The site on FAD assembly factor SdhE, from Rhodobacterales, posed a problem of mixed chemistry. Its helices presented leucine, isoleucine and methionine side chains beside charged residues and exposed backbone groups, so a binder had to cover a greasy surface while supplying partners for the polar atoms around it. The binder was a 115-residue nanobody (VHH).

Target sequence: MTDVEINTLKRLRLRSWRRGMKEMDLILGSYADAHLADLDAGTIELYEEMLTENDQELYRWVSGQAAPPPRFAPLVSEITAHMSDGLNKSRSS

Starting nanobody: QVQLQESGGGLVQPGGSLRLSCAASGSTSIILLMGWYRQPPGKQREWVATILANGEPYYADSVKGRFAISRDNAKNTVYLQMNDLKPEDTAVYYCNALDGYSMSWGQGTQVTVSS

Backbone model:
């Protein structure tokens, strides 16, 4: 991974954790910490585009109150899956 | 619409412990987050702890090491084990939950830490 790629991931993690609504901080920040480094370059660009959306709209998409734009649907599905992934894994410490 | 019922509040001496429970009913989807906020007397509601559906817990700095959040997925219930309680923990504690449709709030349970 190049230095540019490392800095991009670090910046996007910070933006994911700094949403101004605790629930959105936890949803996007925990997803970014767990998965962002595994995304391909095209999906990273799409993730960055999604982060520019209004937090109220992101919340509605992730909570299922509204369908996301089709280009974001796979990403939103991945975020929702991340939120439930721990049902298959027990971790201590 | 998810409905939340808190229990377990009460009066306790400093250094004591309480365990809060909050049962969720009426959800037709997975509950993405469950957590606790509190409102101290005369102050604004503040975040305490949240647990994700994946089991990852998160805490406010003021309660780290003293409070433990957990959930029982079979019962759709979240718990807050509160240890080493201090007078500043006195508050109405509110459960919240985010399902795939909305954020829901309980009615609150009073915790009083005083001699």
């Amino acid at each position: 991974m190049t230095d540019v790629e490392i800095n991009t991931l670090k910046r996007l993690r910070l933006r994911s954790w700094r949403r101004g609504m605790k629930e959105m901080d936890l949803i996007l920040g925990s997803y970014a910490d767990a998965h962002l480094a595994d995304l391909d370059a095209g999906t990273i660009e799409l993730y960055e585009e999604m982060l520019t959306e209004n937090d109220q709209e992101l919340y509605r998409w992730v909570s299922g109150q509204a369908a996301p734009p089709p280009r974001f649907a796979p990403l939103v599905s991945e975020i929702t899956a991340h939120m439930s992934d721990g049902l298959n894994k027990s971790r201590s410490s | 619409q998810v409905q939340l019922q808190e229990s377990g509040g009460g009066l306790v001496q400093p250094g004591g412990s309480l365990r809060l429970s909050c049962a969720a009913s009426g959800s037709t989807s997975i509950i993405l987050l469950m957590g606790w906020y509190r409102q101290p007397p005369g102050k604004q509601r503040e975040w305490v702890a949240t647990i994700l559906a994946n089991g990852e817990p998160y805490y406010a700095d003021s309660v780290k090491g003293r409070f433990a959040i957990s959930r029982d997925n079979a019962k759709n219930t979240v718990y807050l084990q509160m240890n080493d309680l201090k007078p500043e923990d006195t508050a109405v504690y509110y459960c919240n939950a985010l399902d795939g449709y909305s954020m829901s709030w309980g009615q609150g349970t009073q915790v009083t830490v005083s001699s």

All structures were computed, and the effect of each swap was inferred from the predicted interface rather than measured. Residues were numbered sequentially along each chain, not by an antibody scheme. Every swap was in the nanobody, and each trial was built on and compared with the current lead, initially the starting design.

Trial 1 combined L52D+Y101R. In CDR2, L52 had rested against target M83, while in CDR3 the backbone of Y101 had hydrogen-bonded to target Q65. Predicted binding was greatly reduced, and the complex could not be modelled with confidence. Placing a carboxylate against methionine was a plausible cause, since burying an unpaired charge is costly, but the two swaps were not separated.

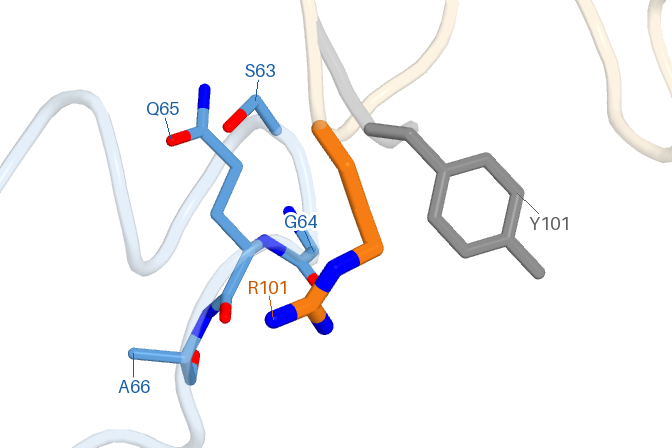
Y101R overlaid on the lead's pose near target S63, G64, Q65 and A66, with the old side chain gray, the new one orange and target residues blue. Here and below, any dashes link polar atoms that lie close in one sampled model; only those that persist from model to model count as bonds in the text.

Trial 2 introduced L33V+T50V. L33 in CDR1 had touched target E23, L26, I27 and M83, and T50 in CDR2 had touched target L26. The variant ranked far lower, with no reliable pose. Valine may have been too short to span the surface that leucine covered, although loss of the threonine hydroxyl could also have mattered.

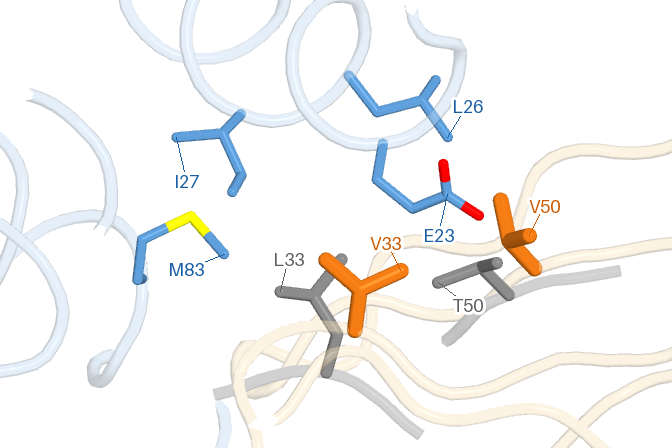
L33V+T50V with target E23, L26, I27 and M83.

Trial 3 paired A53L+Y101G. A53 in CDR2 had touched target S84 and formed a backbone-to-backbone hydrogen bond with target M83, and Y101 had made its backbone bond to target Q65. Predicted binding was essentially unchanged, and the lead was retained. L53 still met S84 but lacked the bond to M83, and nanobody I30 and N73 lost their contacts with target S84 and L87, respectively. G101 kept the bond to Q65, which needs no side chain, suggesting that the tyrosine ring was dispensable.

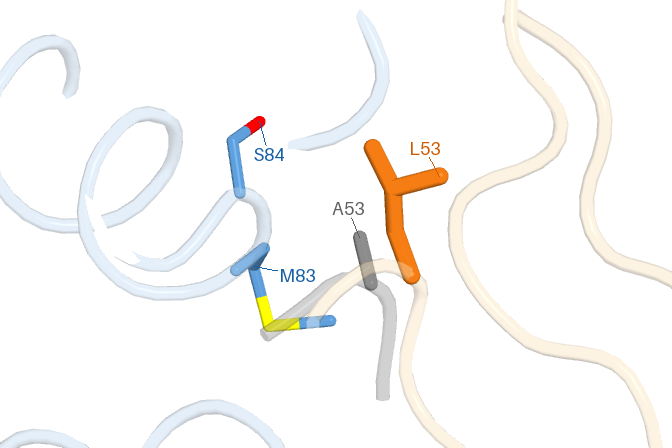
A53L with target M83 and S84.

Trial 4 tested Y58S+Y101F. The ring of Y58 in CDR2 had lain against target W17 and L26, whereas Y101 had engaged target Q65 through its main chain. The pair was predicted to be strongly deleterious and gave no dependable binding geometry. Removing a whole ring at position 58 seemed a likelier cause than removing a hydroxyl at position 101.

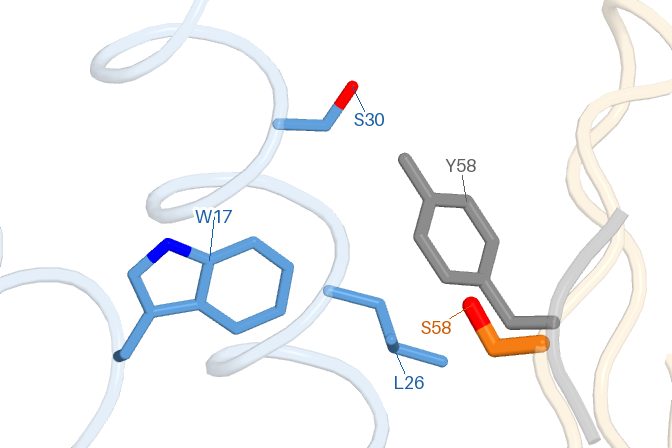
Y58S with target W17, L26 and S30.

In trial 5, L52I replaced the leucine that touched target M83 with its isomer. This design ranked lower. I52 still reached M83, so the contacts did not explain the decline. Isoleucine branches closer to the backbone, which may have worsened the fit.

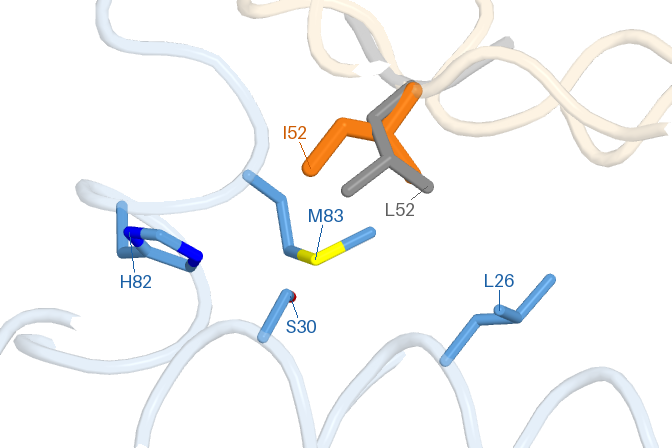
L52I with target L26, S30, H82 and M83.

Trial 6 made the single CDR1 swap L32F, where leucine had contacted target V62 and M83. Predicted binding was reduced. F32 kept M83 but lost V62, and nanobody A53 no longer touched target S84. The rigid ring may have shifted the neighbouring loops without gaining anything in return.

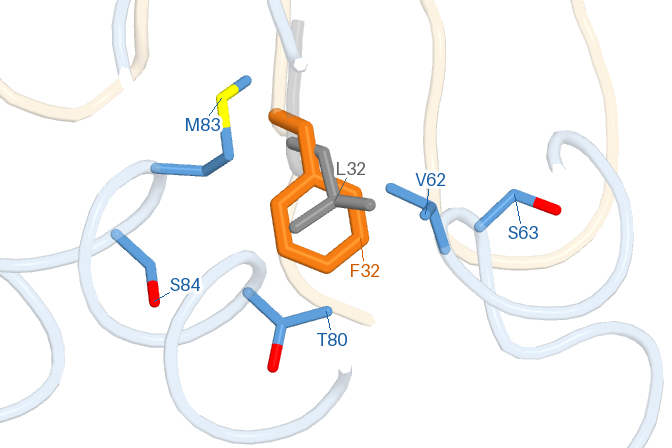
L32F with target V62, S63, T80, M83 and S84.

Trial 7 brought together L33Y+Y101G, altering the leucine that met target E23, L26, I27 and M83 and the tyrosine whose backbone bonded to target Q65. The result ranked far below the current lead, and its placement on the target was uncertain. Because Y101G had been tolerated in trial 3, the likelier cause was a tyrosine too bulky for the space at position 33.

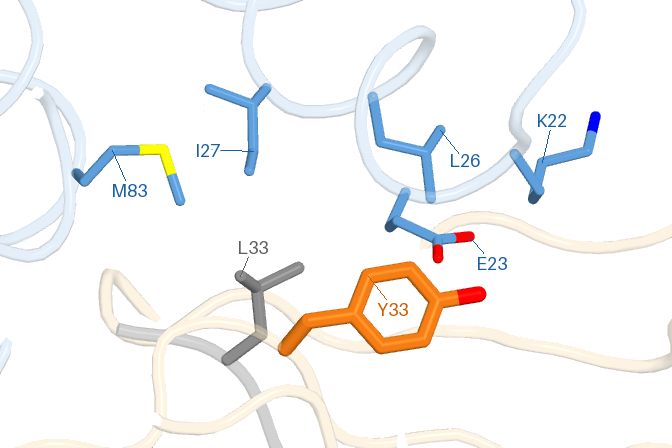
L33Y with target K22, E23, L26, I27 and M83.

Trial 8 applied L33F alone to the same leucine, set among target E23, L26, I27 and M83. Predicted binding was sharply reduced, again without a trustworthy pose. Phenylalanine is entirely nonpolar, so hydrophobicity was evidently not enough. With the valine and tyrosine variants, this suggested a space closely matched to leucine in size and shape.

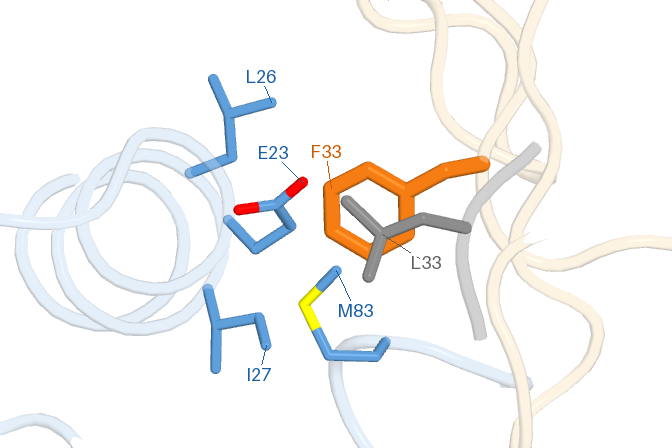
L33F with target E23, L26, I27 and M83.

Trial 9 joined N54Y+Y101Q. N54 in CDR2 had hydrogen-bonded to the backbone of target H82, paired its own backbone with that of target M83, and touched M83 and D85. Y101 had supplied the backbone bond to target Q65. The combination was predicted to be highly deleterious, and no convincing complex emerged. Tyrosine probably could not reproduce the short-range bonding of the asparagine amide, though Y101Q may have contributed.

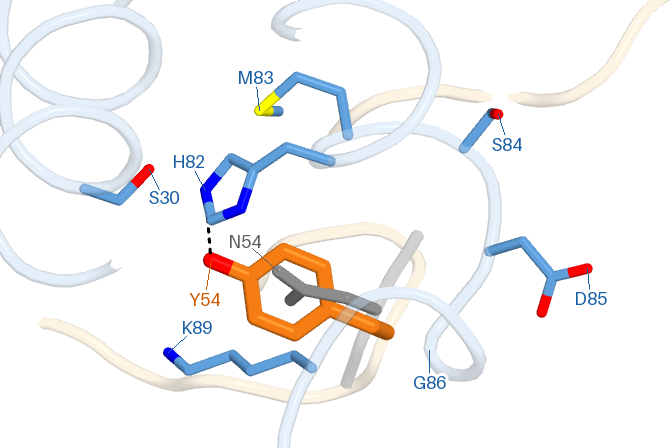
N54Y with target S30, H82, M83, S84, D85 and G86.

Trial 10 returned to the leucine beside target M83 with L52Y. The variant ranked much lower and could not be docked reliably. Either the added bulk in this setting or a hydroxyl pushed into nonpolar surroundings could have been responsible.

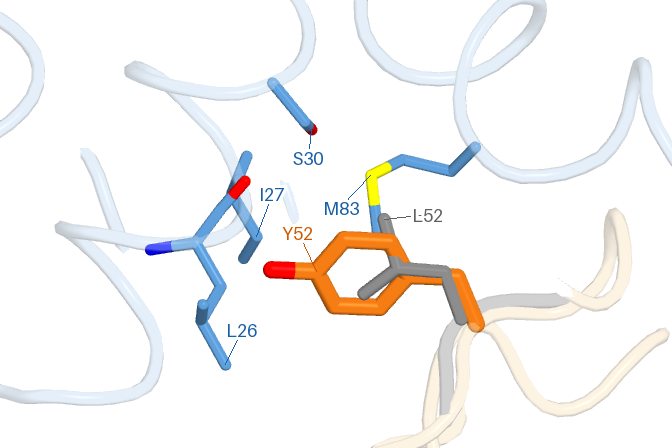
L52Y overlaid on the lead's pose, with target L26, I27, S30 and M83.

Trial 11 examined Y58S by itself, at the tyrosine that covered target W17 and L26. A large reduction in predicted binding followed, leaving the pose unresolved. This swap alone was therefore enough to account for trial 4, probably because serine was too small and polar to cover that hydrophobic surface.

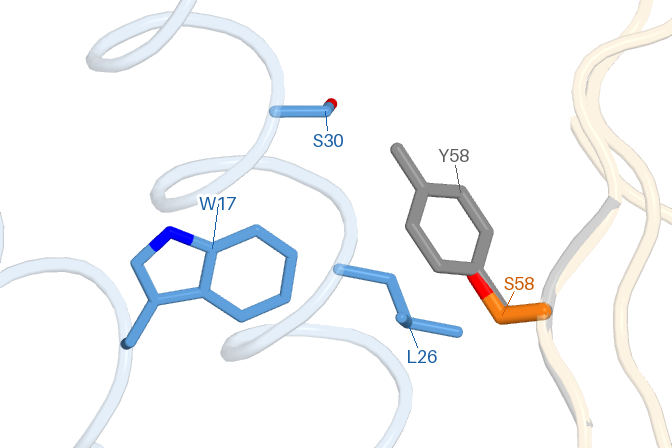
Y58S overlaid on the lead's pose, with target W17, L26 and S30.

Trial 12 combined L32Y+S102G. L32 had contacted target V62 and M83, and S102 in CDR3 had only grazed target Y59 and Q65. Predicted binding was improved, and both swaps were carried into the new lead. Y32 touched M83 but not V62, G102 remained peripheral, and nanobody L98 gained target S63. Meanwhile, nanobody L33 and L52 lost M83, and Y101 lost its bond to Q65. These contacts did not readily explain the gain. Given that L32F had ranked lower, the tyrosine hydroxyl or the backbone freedom of glycine may have helped, but neither was isolated.

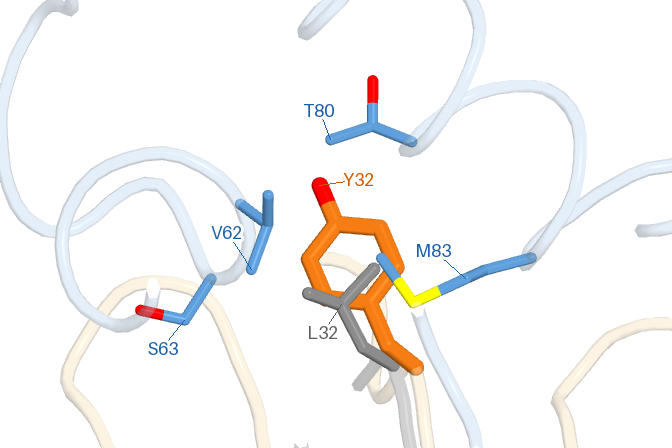
L32Y with target V62, S63, T80 and M83.

Trial 13 made the swap L52F. In the current lead, L52 only skimmed target S30, H82 and M83. The swap was predicted to be beneficial and was kept. F52 reached target L26, I27 and M83, while nanobody Y32, W47 and N54 gained target T80, L26 and S84, respectively. Contacts from nanobody I30 to target S84, A53 to L87 and Y58 to W17 were lost. A flat, nonpolar ring probably filled the gap between the target helices better than leucine or isoleucine, without the polarity of aspartate or tyrosine. The earlier swaps here had been made before L32Y+S102G, however, so the tyrosine result could not be pinned on its hydroxyl alone.

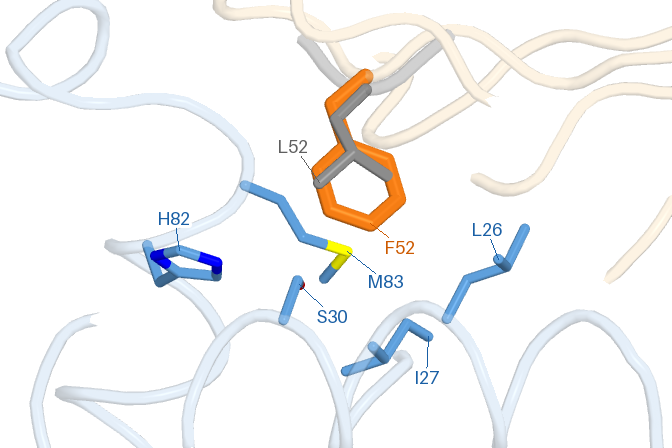
L52F with target L26, I27, S30, H82 and M83.

Trial 14 tested N54Y+M103Y. N54 had hydrogen-bonded to the backbones of target H82 and M83 and touched M83 and S84, and M103 in CDR3 had lain against target E23. The design ranked far lower, with no credible pose. This second setback involving N54Y pointed to a need for asparagine, although crowding near E23 by Y103 was also possible.

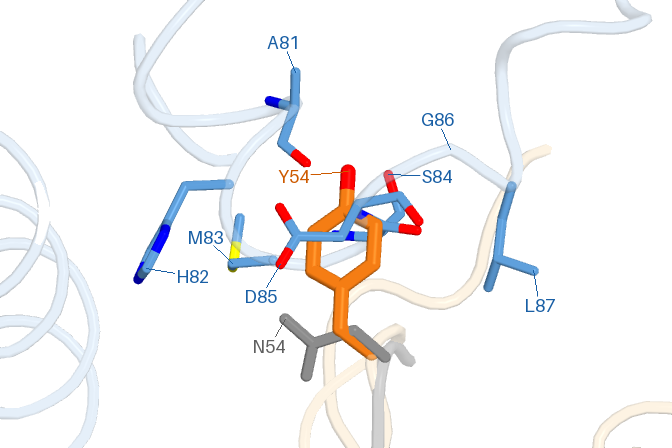
N54Y overlaid on the lead's pose, with target H82, M83, S84 and D85.

Trial 15 paired E56M+Y58F, both in CDR2. E56 had made no consistent contact with the target, and Y58 had rested on target L26 and S30. Predicted binding was improved, and this variant became the current lead. M56 reached target H82, while F58 preserved both contacts of the tyrosine. The flexible, uncharged methionine plausibly added useful surface, and position 58 appeared to need its ring rather than its hydroxyl. The credit could not be divided between the two.

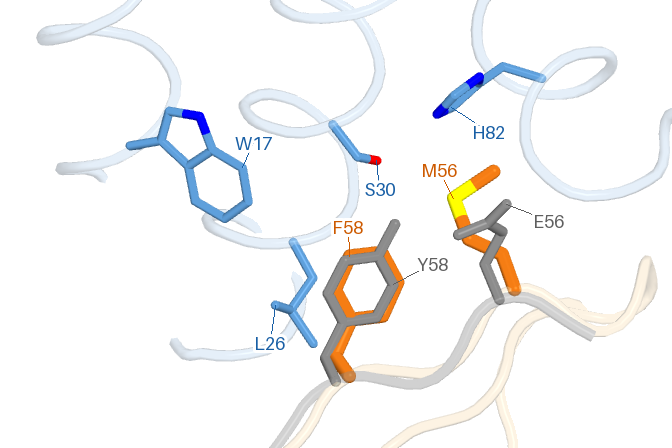
E56M+Y58F with target W17, L26, S30 and H82.

Trial 16 introduced F52R+L98T. F52 had bridged target L26, I27 and M83, and L98 in CDR3 had touched target Y59 and S63. The pair was predicted to be severely deleterious, and the binding mode became uncertain. As with aspartate, a charge at position 52 probably suited the hydrophobic patch poorly, and the shorter threonine may also have given up contact with Y59.

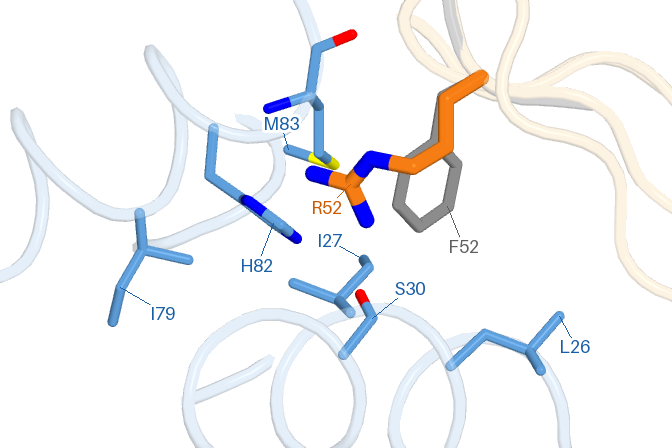
F52R overlaid on the lead's pose, with target L26, I27, S30, I79, H82 and M83.

The best design overall was that of trial 15, carrying L32Y+L52F+E56M+Y58F+S102G. It ranked far higher than the starting nanobody, and its interface was predicted with confidence.

Final nanobody: QVQLQESGGGLVQPGGSLRLSCAASGSTSIIYLMGWYRQPPGKQREWVATIFANGMPFYADSVKGRFAISRDNAKNTVYLQMNDLKPEDTAVYYCNALDGYGMSWGQGTQVTVSS

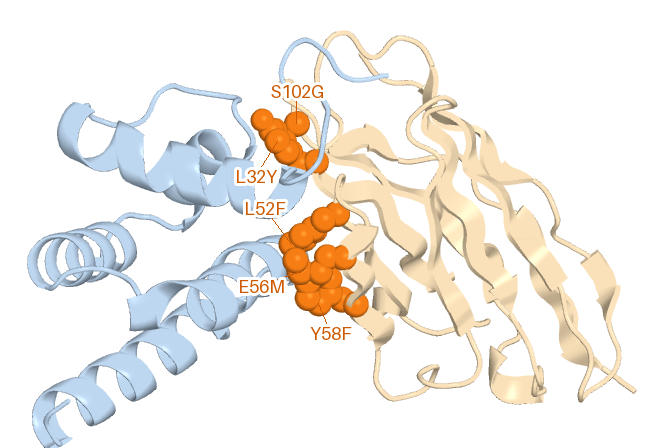
The whole final complex, with the target pale blue, the nanobody pale orange and side chains differing from the start as orange spheres.

The predictions favored close nonpolar coverage of target L26, I27 and M83. On the nanobody, that meant leucine at position 33, phenylalanine at 52 and an aromatic ring at 58, supported by framework W47 and by T50. Around this core, the preferred design placed Y32 against target S63, T80 and M83, M56 against target H82, and L98 against target Y59 and S63, with glycine at 102. Y32, M56, F58 and G102 were each supported only as part of a pair.

The favored design also retained two polar anchors. Nanobody Y37 and N96, neither of which was varied, hydrogen-bonded to target E23, and nanobody A53 and N54 bonded to the target backbone at H82 and M83. The side chain at position 101 appeared to matter little. The predictions argued against rings at 33, serine at 58, and isoleucine or tyrosine at 52 or phenylalanine at 32 in the starting background. Less directly, since these came in paired swaps, they disfavored shortening L33, placing a charge at 52 and replacing N54 with tyrosine.